# Mutations in a nanobody designed against a bacterial DUF1064 domain-containing protein

The nanobody (VHH) covers a patch of β-strands on a bacterial DUF1064 domain-containing protein, together with the flanking helical and loop residues. This surface mixes aromatic and aliphatic side chains with charges of both signs. The structures and binding effects described here, however reasonable they look, are computed and have not been measured.

Target sequence: MTARHKFSAVRSQRGGQKFDSKLEAAYFDHLTGLMKAGEVVGFLRQVPFHLPGSVRYVCDFLVFWADGSCTFDDPKGMETAVYRAKMRQLQVLYPWAVVRSLTFKRKTWVAEIATTGGQDA

Starting nanobody sequence: DVQLVESGGGLVHPGGSLRLSCAASGRTSSIKEAGWFRQAPGKDREFVAAIDWASGIVYYADSVQGRFTISRDNDKNSVYLQMNSLKPEDTAVYYCAANKRPGFFPRPSNVKYWGRGTQVTVSS

Predicted structure:
């Protein structure tokens, strides 16, 4: 298993964390580098949002930035009609949350804003 | 405060390329996102592209994905938009924009700082 970077390259495939996708693991590494650089304070993984009808949306990351803001970052390859419907509900029910869908293209993380979050602070 | 100055606009034929530049000056340490909006005559100002200052994460409008590339030069406090494969519908005034918080950029109402704009015209 390779979630593996320098920590995993030291051999600990079991000392690292397991990920559901290569994209999720790559974003985890990106965030870890930003933590070392002081731009990210910390992050949580697999963060659930409760929606009507006993539906859940689980966001891969909740990121706390050094400037005091936070974002819900979801590395993913494809958005479905179901996903878009959930994001519309999130915009109404969780207006304070900024949710970003992320892909990795040409050595750069590319985001799409799935919900804008609360406008005014 | 922050001042934003755009350059690089002009007239090009369809299929051509342009590179826009935006130089930021003043209290640039307060900038957390920077990017570009555009406004065609008779239309609403629309989001084009943005870059998160700290993380380097980029955002693109669907209409420009794959054709436009946003980048930043940290040493020059500058943001660039490389526009390739230009189409007549890309004709607009392009505005540099900057914000103090990430994640708000697609909405013009959330933008804290605007440049004066630079005209891009794509026609034969």
């Amino acid at each position: 298993m390779t979630a593996r970077h320098k920590f995993s390259a030291v051999r600990s495939q079991r000392g690292g964390q397991k990920f559901d996708s290569k994209l999720e693991a790559a974003y985890f590494d990106h965030l870890t580098g930003l933590m070392k650089a002081g731009e990210v304070v910390g992050f949580l993984r697999q963060v659930p949002f409760h929606l009507p009808g006993s539906v859940r949306y689980v966001c891969d990351f909740l990121v706390f930035w050094a400037d005091g803001s936070c974002t819900f970052d979801d590395p993913k390859g494809m958005e479905t009609a179901v996903y878009r419907a959930k994001m519309r509900q999130l915009q109404v029910l969780y207006p304070w949350a900024v949710v970003r869908s992320l892909t990795f293209k040409r050595k750069t993380w590319v985001a799409e804003i799935a919900t804008t979050g609360g406008q005014d602070a | 405060d922050v001042q934003l100055v755009e350059s690089g606009g002009g007239l090009v034929h369809p299929g051509g390329s342009l590179r826009l530049s935006c130089a930021a000056s003043g209290r640039t340490s307060s900038i957390k996102e920077a990017g570009w909006f555009r406004q065609a005559p008779g239309k609403d100002r629309e989001f084009v592209a943005a870059i998160d200052w700290a993380s380097g994460i980029v955002y693109y409008a669907d209409s420009v994905q794959g054709r436009f590339t946003i980048s930043r030069d940290n040493d020059k406090n500058s943001v660039y938009l490389q526009m390739n494969s230009l189409k007549p519908e890309d004709t607009a005034v392009y505005y540099c924009a900057a914000n103090k918080r990430p994640g708000f950029f697609p909405r013009p109402s959330n933008v804290k700082y605007w440049g004066r704009g630079t005209q891009v015209t794509v026609s034969s």

Residues are numbered sequentially along each chain, not by an antibody scheme. All mutations are in the binder, and each mutant is compared with the parent sequence, meaning the best design up to that point.

## Y59F

Binder Y59, in CDR2, hydrogen-bonds to target R100 and packs against target R100, A111 and I113. The Y59F mutant is predicted to bind more weakly, and no reliable complex is modelled for it. Phenylalanine keeps the ring and lacks only the hydroxyl, which suggests that the hydrogen bond matters. The parent sequence is retained.

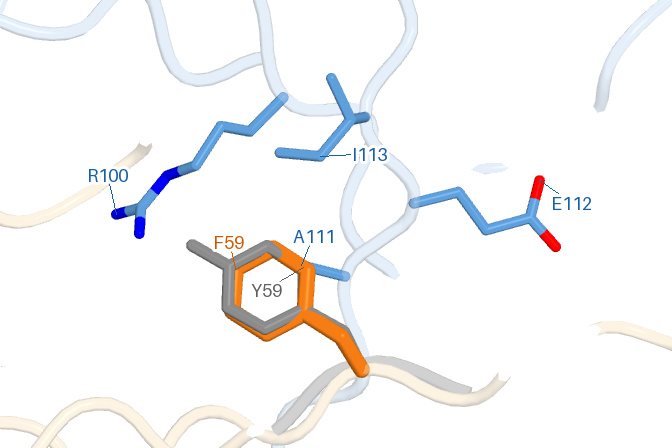
Y59F near target R100, A111, E112 and I113, with the old side chain in gray, the new one in orange and target residues in blue. In every panel, a dashed line is a polar contact in that particular model; the text follows the consensus of the predictions, so the two can differ.

## R107N

Binder R107 lies in CDR3 and has no consistent contact with the target. Replacing it with asparagine leaves predicted binding essentially unchanged. N107 also stays clear of the target. The salt bridge from binder D52 to target R100 disappears without evident cost, perhaps because it contributes little in this form. The mutation is not kept.

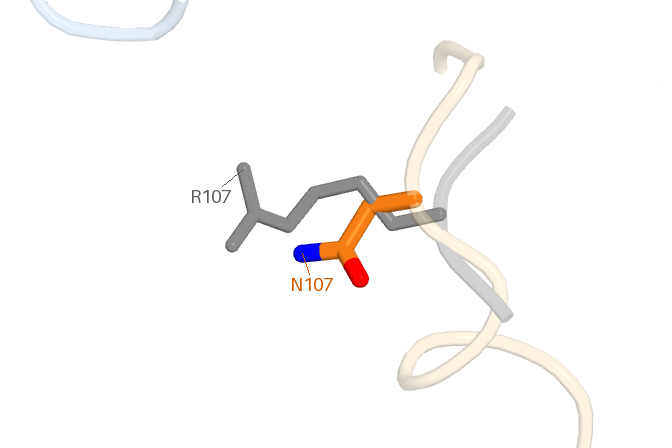
R107N, with the old binder laid onto the new pose and no target residue close enough to draw.

## Y59V and R101H

Valine replaces binder Y59, the partner of target R100, A111 and I113, and histidine replaces R101, a CDR3 residue without lasting target contacts. The pair is expected to reduce affinity and is discarded. No dependable pose emerges. Losing the tyrosine is the likelier cause, although this mutant alone cannot separate the two mutations.

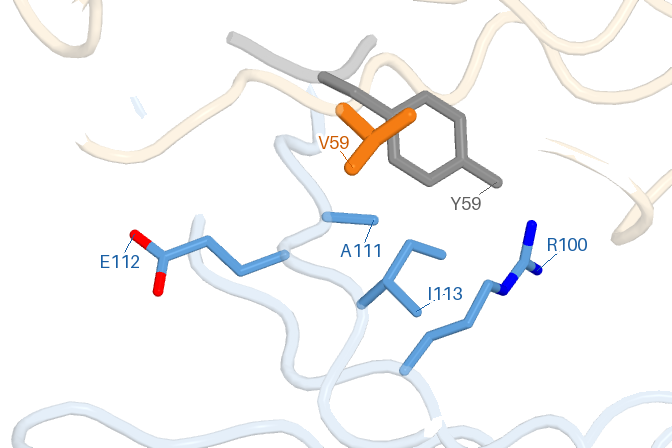
Y59V beside target R100, A111, E112 and I113.

## Y59V

Here Y59V is made alone, removing the ring that lies against target R100, A111 and I113 and the hydroxyl that bonds to R100. It is predicted to impair binding, again with no trustworthy pose. Valine is probably too short to fill the site, and its side chain cannot hydrogen-bond. Y59V could thus account for the previous result without R101H. The parent sequence stands.

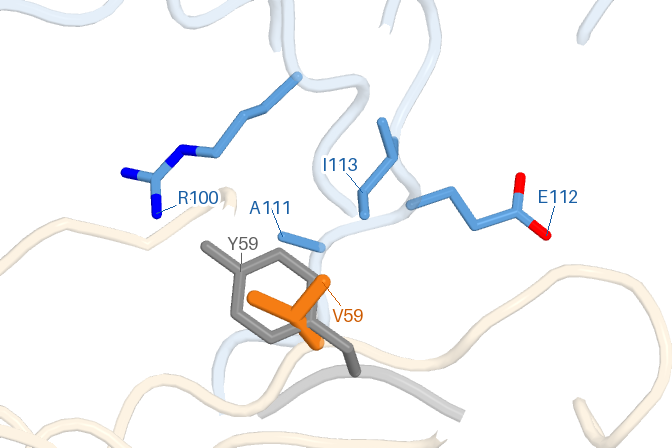
The single mutation Y59V among target R100, A111, E112 and I113.

## A54S and N110V

Binder A54, in CDR2, rests against target E39, while binder N110, in CDR3, has no regular partner. With serine and valine in their places, the nanobody is predicted to bind more weakly. Its placement on the target becomes uncertain, so contacts offer no explanation, and neither mutation can be singled out. Both are dropped.

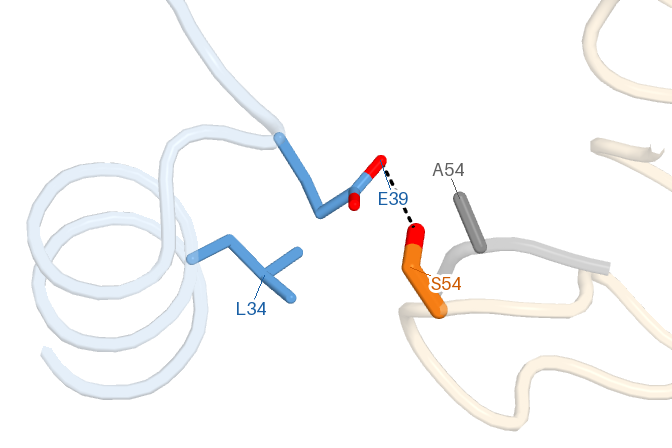
A54S with target L34 and E39.

## V58I and Y59L

Binder V58 packs on target T108 and V110, and its backbone hydrogen-bonds to that of target W109 and A111, as paired β-strands do. Its neighbour Y59 engages target R100, A111 and I113. Mutating them to isoleucine and leucine is expected to reduce affinity, and the pair is set aside. The modelled complex is unreliable. Leucine lacks the hydroxyl, as do phenylalanine and valine, which may be explanation enough; the effect of V58I itself is unknown.

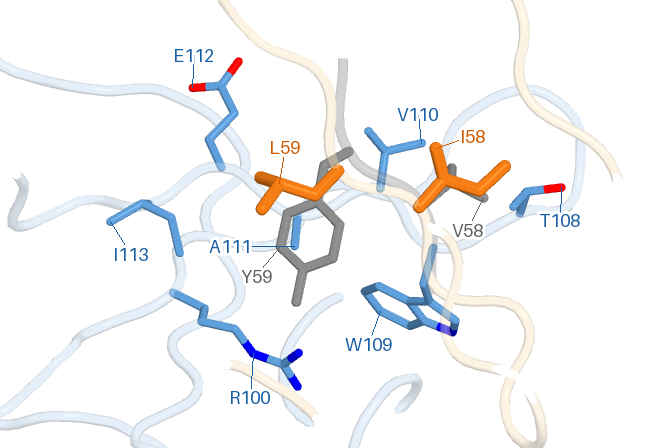
V58I and Y59L alongside target R100, T108, W109, V110, A111, E112 and I113.

## D52E

Binder D52, in CDR2, forms a salt bridge with target R100. Lengthening it to glutamate is predicted to improve binding greatly. E52 makes the same salt bridge, while binder framework residue Y60 loses its contact with target V110. No new partner accounts for the gain, but the extra methylene may let the carboxylate meet the arginine with better geometry. D52E enters the parent sequence.

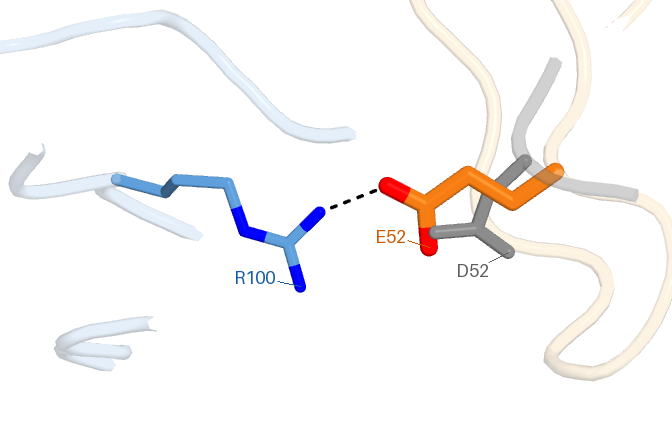
D52E and target R100.

## P102R and F104R

Both CDR3 positions become arginine. In the current parent sequence, binder P102 only grazes target D67, and F104 has no persistent contact, although it lay against target Q119 in the starting design. The double mutant is predicted to bind more tightly and is carried forward.

Binder R102 packs on target W65 and hydrogen-bonds to target S69, despite approaching the like charge of target R100. Binder R104 just brushes target Q119. Elsewhere, binder Y60 regains target V110, and binder R107 forms a salt bridge with target D120. Long, polar side chains probably let CDR3 reach more of the surface, though the credit cannot be divided between the mutations.

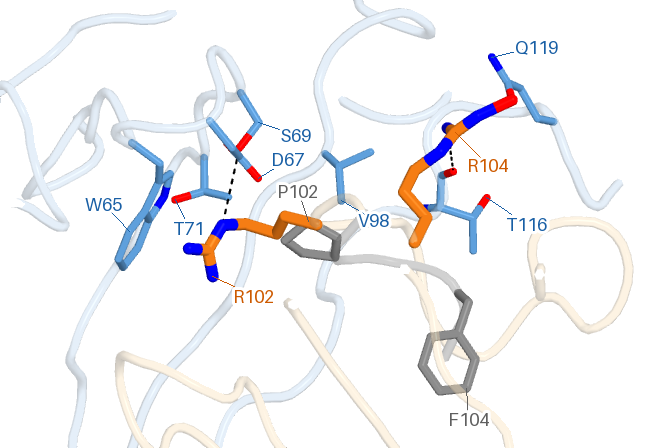
P102R and F104R with target W65, D67, S69, T71, V98, T116 and Q119.

## I57V and Y59Q

Binder I57, in CDR2, packs against the hydrophobic target residues Y27, L102 and W109, and Y59 still engages target R100, A111 and I113. A large drop in affinity is expected when they become valine and glutamine, so neither mutation is kept.

Binder V57 contacts target L102, W109 and A111 but no longer Y27. Binder Q59 loses target R100 and barely reaches A111 and I113. Binder K32 gains a salt bridge with target D67, but binder S55 loses a backbone hydrogen bond with target H30, and the Y60 and R107 contacts vanish. A polar group without the ring seems insufficient at position 59, although the smaller residue at 57 may share the blame.

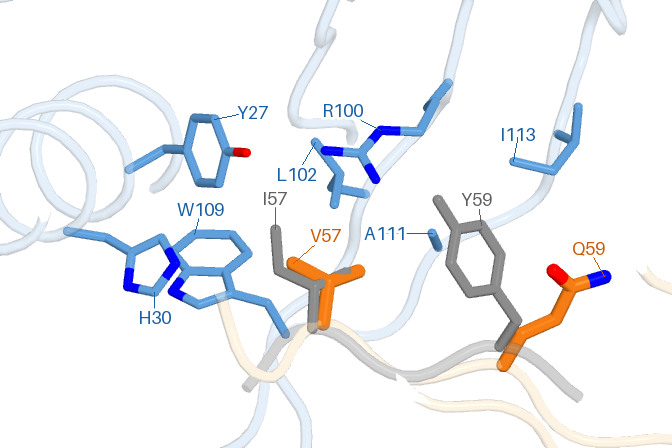
I57V and Y59Q among target Y27, H30, R100, L102, W109, A111 and I113.

## Y59D

Aspartate takes the place of binder Y59, which bonds to target R100 and covers A111 and I113. This mutant is predicted to bind much more weakly and is discarded. D59 packs only on target A111 and forms no salt bridge with target R100. Binder R102 picks up target T71, but the Y60 and R107 contacts are lost. A complementary charge apparently cannot replace the reach and packing of tyrosine.

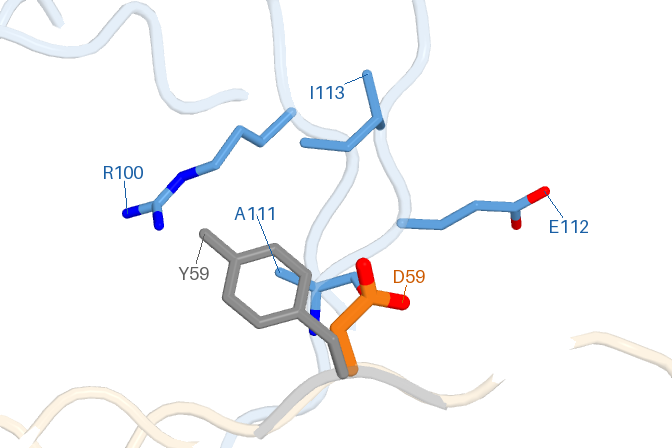
Y59D near target R100, A111, E112 and I113.

## K32V and S109E

Binder K32, in CDR1, makes marginal contact with target D67, and binder S109, in CDR3, makes no stable contact. Changing them to valine and glutamate has no appreciable effect on predicted affinity. V32 packs against target D67, while E109 stays off the target. The lysine's charge therefore seems dispensable despite the nearby acid. The parent sequence is unchanged.

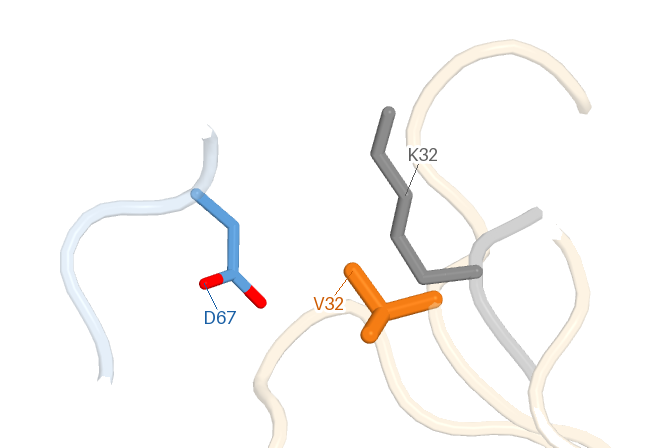
K32V next to target D67.

## S30G, K32P, G103A and P106K

These mutations span CDR1 (S30, K32) and CDR3 (G103, P106). Of the original residues, only K32 touches the target, and only lightly, at D67. Together the mutations are expected to enhance affinity, and the mutant becomes the parent sequence.

Binder P32 still skims target D67, and A103 lightly meets target V98, R100 and I113. G30 and K106 have no steady partners, and binder R107 loses its salt bridge with target D120. In this model, binder R102 also forms a salt bridge with target D67, and R104 hydrogen-bonds to the backbone of target T116 and G117. Moving glycines and prolines may reshape the loops to favor these contacts, but no single mutation can be credited.

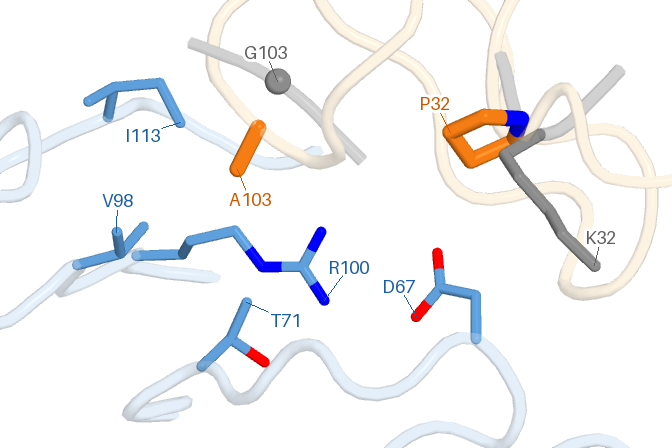
G103A and K32P with target D67, T71, V98, R100 and I113, the old binder laid onto the new pose.

## S55N and R102T

Binder S55, in CDR2, makes a backbone hydrogen bond with target H30 and packs on target L34 and W65. Binder R102 engages target W65, D67 and S69. Substituting asparagine and threonine is predicted to impair binding severely, and both are left behind. N55 keeps the packing but loses the hydrogen bond, while T102 only grazes target D67, S69 and R100. Either loss could contribute, since both remove polar contacts around target W65.

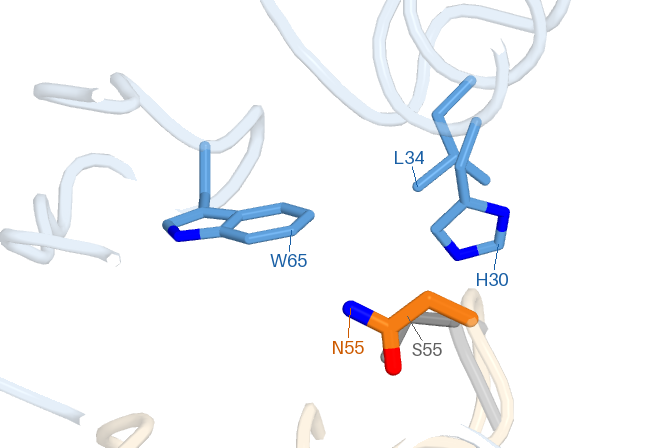
S55N beside target H30, L34 and W65.

## E52I, I57T, Y59R and R101K

Binder E52 and Y59 both bond to target R100, I57 packs on target Y27 and L102, and R101 lightly touches target Q119. With all four mutated, the nanobody is predicted to bind far more weakly, and no credible pose is found. Removing the acid and placing an arginine next to target R100 plausibly turns attraction into repulsion, and threonine offers less hydrophobic surface than isoleucine. The individual effects are unresolved, and the parent sequence stands.

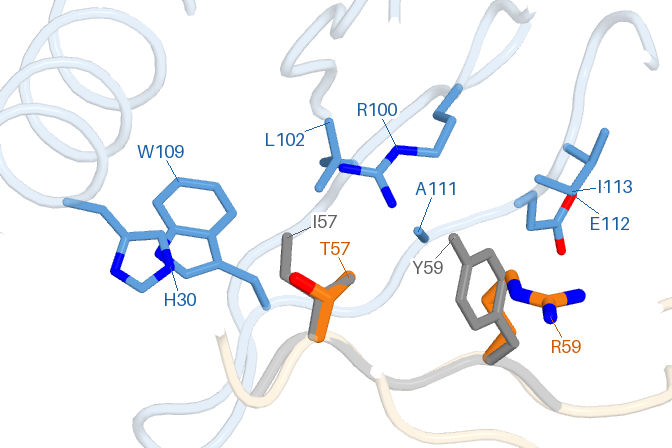
I57T and Y59R with target H30, R100, L102, W109, A111, E112 and I113, the mutant laid onto the earlier design's pose.

## R102Q

Binder R102 packs on target W65, forms a salt bridge with target D67 and hydrogen-bonds to target S69. Glutamine here is expected to reduce affinity and is not adopted. Q102 retains only a faint contact with target S69. This single mutation isolates the position and suggests that arginine's length and charge do work that a shorter, neutral amide cannot.

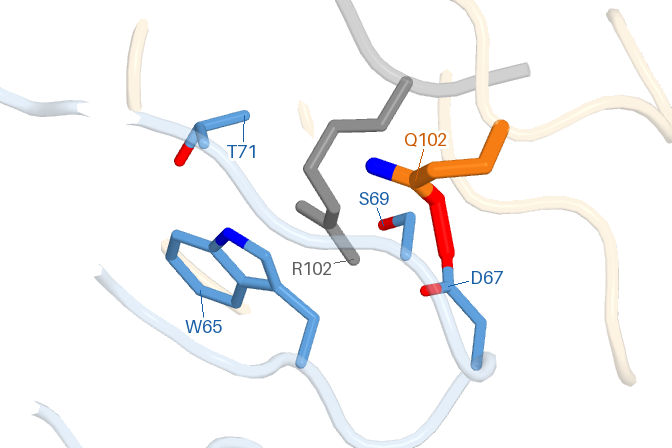
R102Q near target W65, D67, S69 and T71.

## R102I and R104K

Isoleucine replaces binder R102, the partner of target W65, D67 and S69, and lysine replaces binder R104, which bonds to the backbone of target T116 and G117. The pair is predicted to impair binding and is not kept. I102 makes no lasting contact, while K104 trades the backbone bonds for packing and a salt bridge with target D120. Given R102Q, losing arginine at 102 may suffice to explain the result, leaving the effect of R104K open.

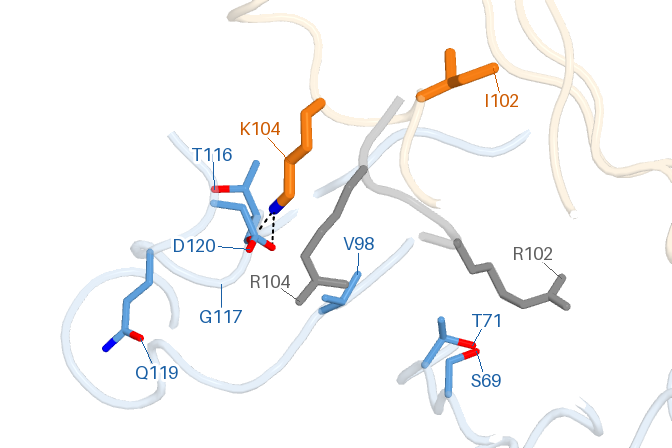
R104K and R102I with target S69, T71, V98, T116, G117, Q119 and D120.

## The resulting design and what the target favors

The best design carries S30G, K32P, D52E, P102R, G103A, F104R and P106K. It is predicted to bind much more tightly than the starting nanobody, with a confidently modelled interface.

Final nanobody sequence: DVQLVESGGGLVHPGGSLRLSCAASGRTSGIPEAGWFRQAPGKDREFVAAIEWASGIVYYADSVQGRFTISRDNDKNSVYLQMNSLKPEDTAVYYCAANKRRARFKRPSNVKYWGRGTQVTVSS

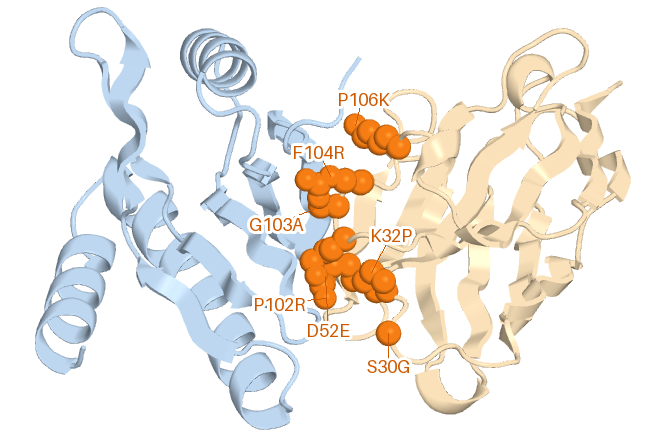
The final complex, with the target in pale blue, the binder in pale orange and side chains that differ from the start as orange spheres.

The predictions favor an interface centred on target R100, met by glutamate rather than aspartate at binder position 52 and by tyrosine at 59. Tyrosine supplies both a hydrogen bond and a ring over target A111 and I113, and every mutant lacking it is predicted to bind more weakly. The rest of CDR2 pairs the V58 backbone with a target strand, sets hydrophobic I57 against target Y27 and L102, and fits small A54 and S55 against target E39, H30, L34 and W65. These residues seem worth preserving, although none is mutated alone.

In CDR3, the predictions favor arginine at 102, spanning target W65, D67 and S69. Arginine at 104 reaches the target backbone at T116 and G117, but its separate value is less certain. Binder positions 32, 107 and 109 appear more tolerant. The changes to avoid are replacing Y59, putting a shorter, uncharged residue at 102 and, more tentatively, stripping away the acid that faces target R100.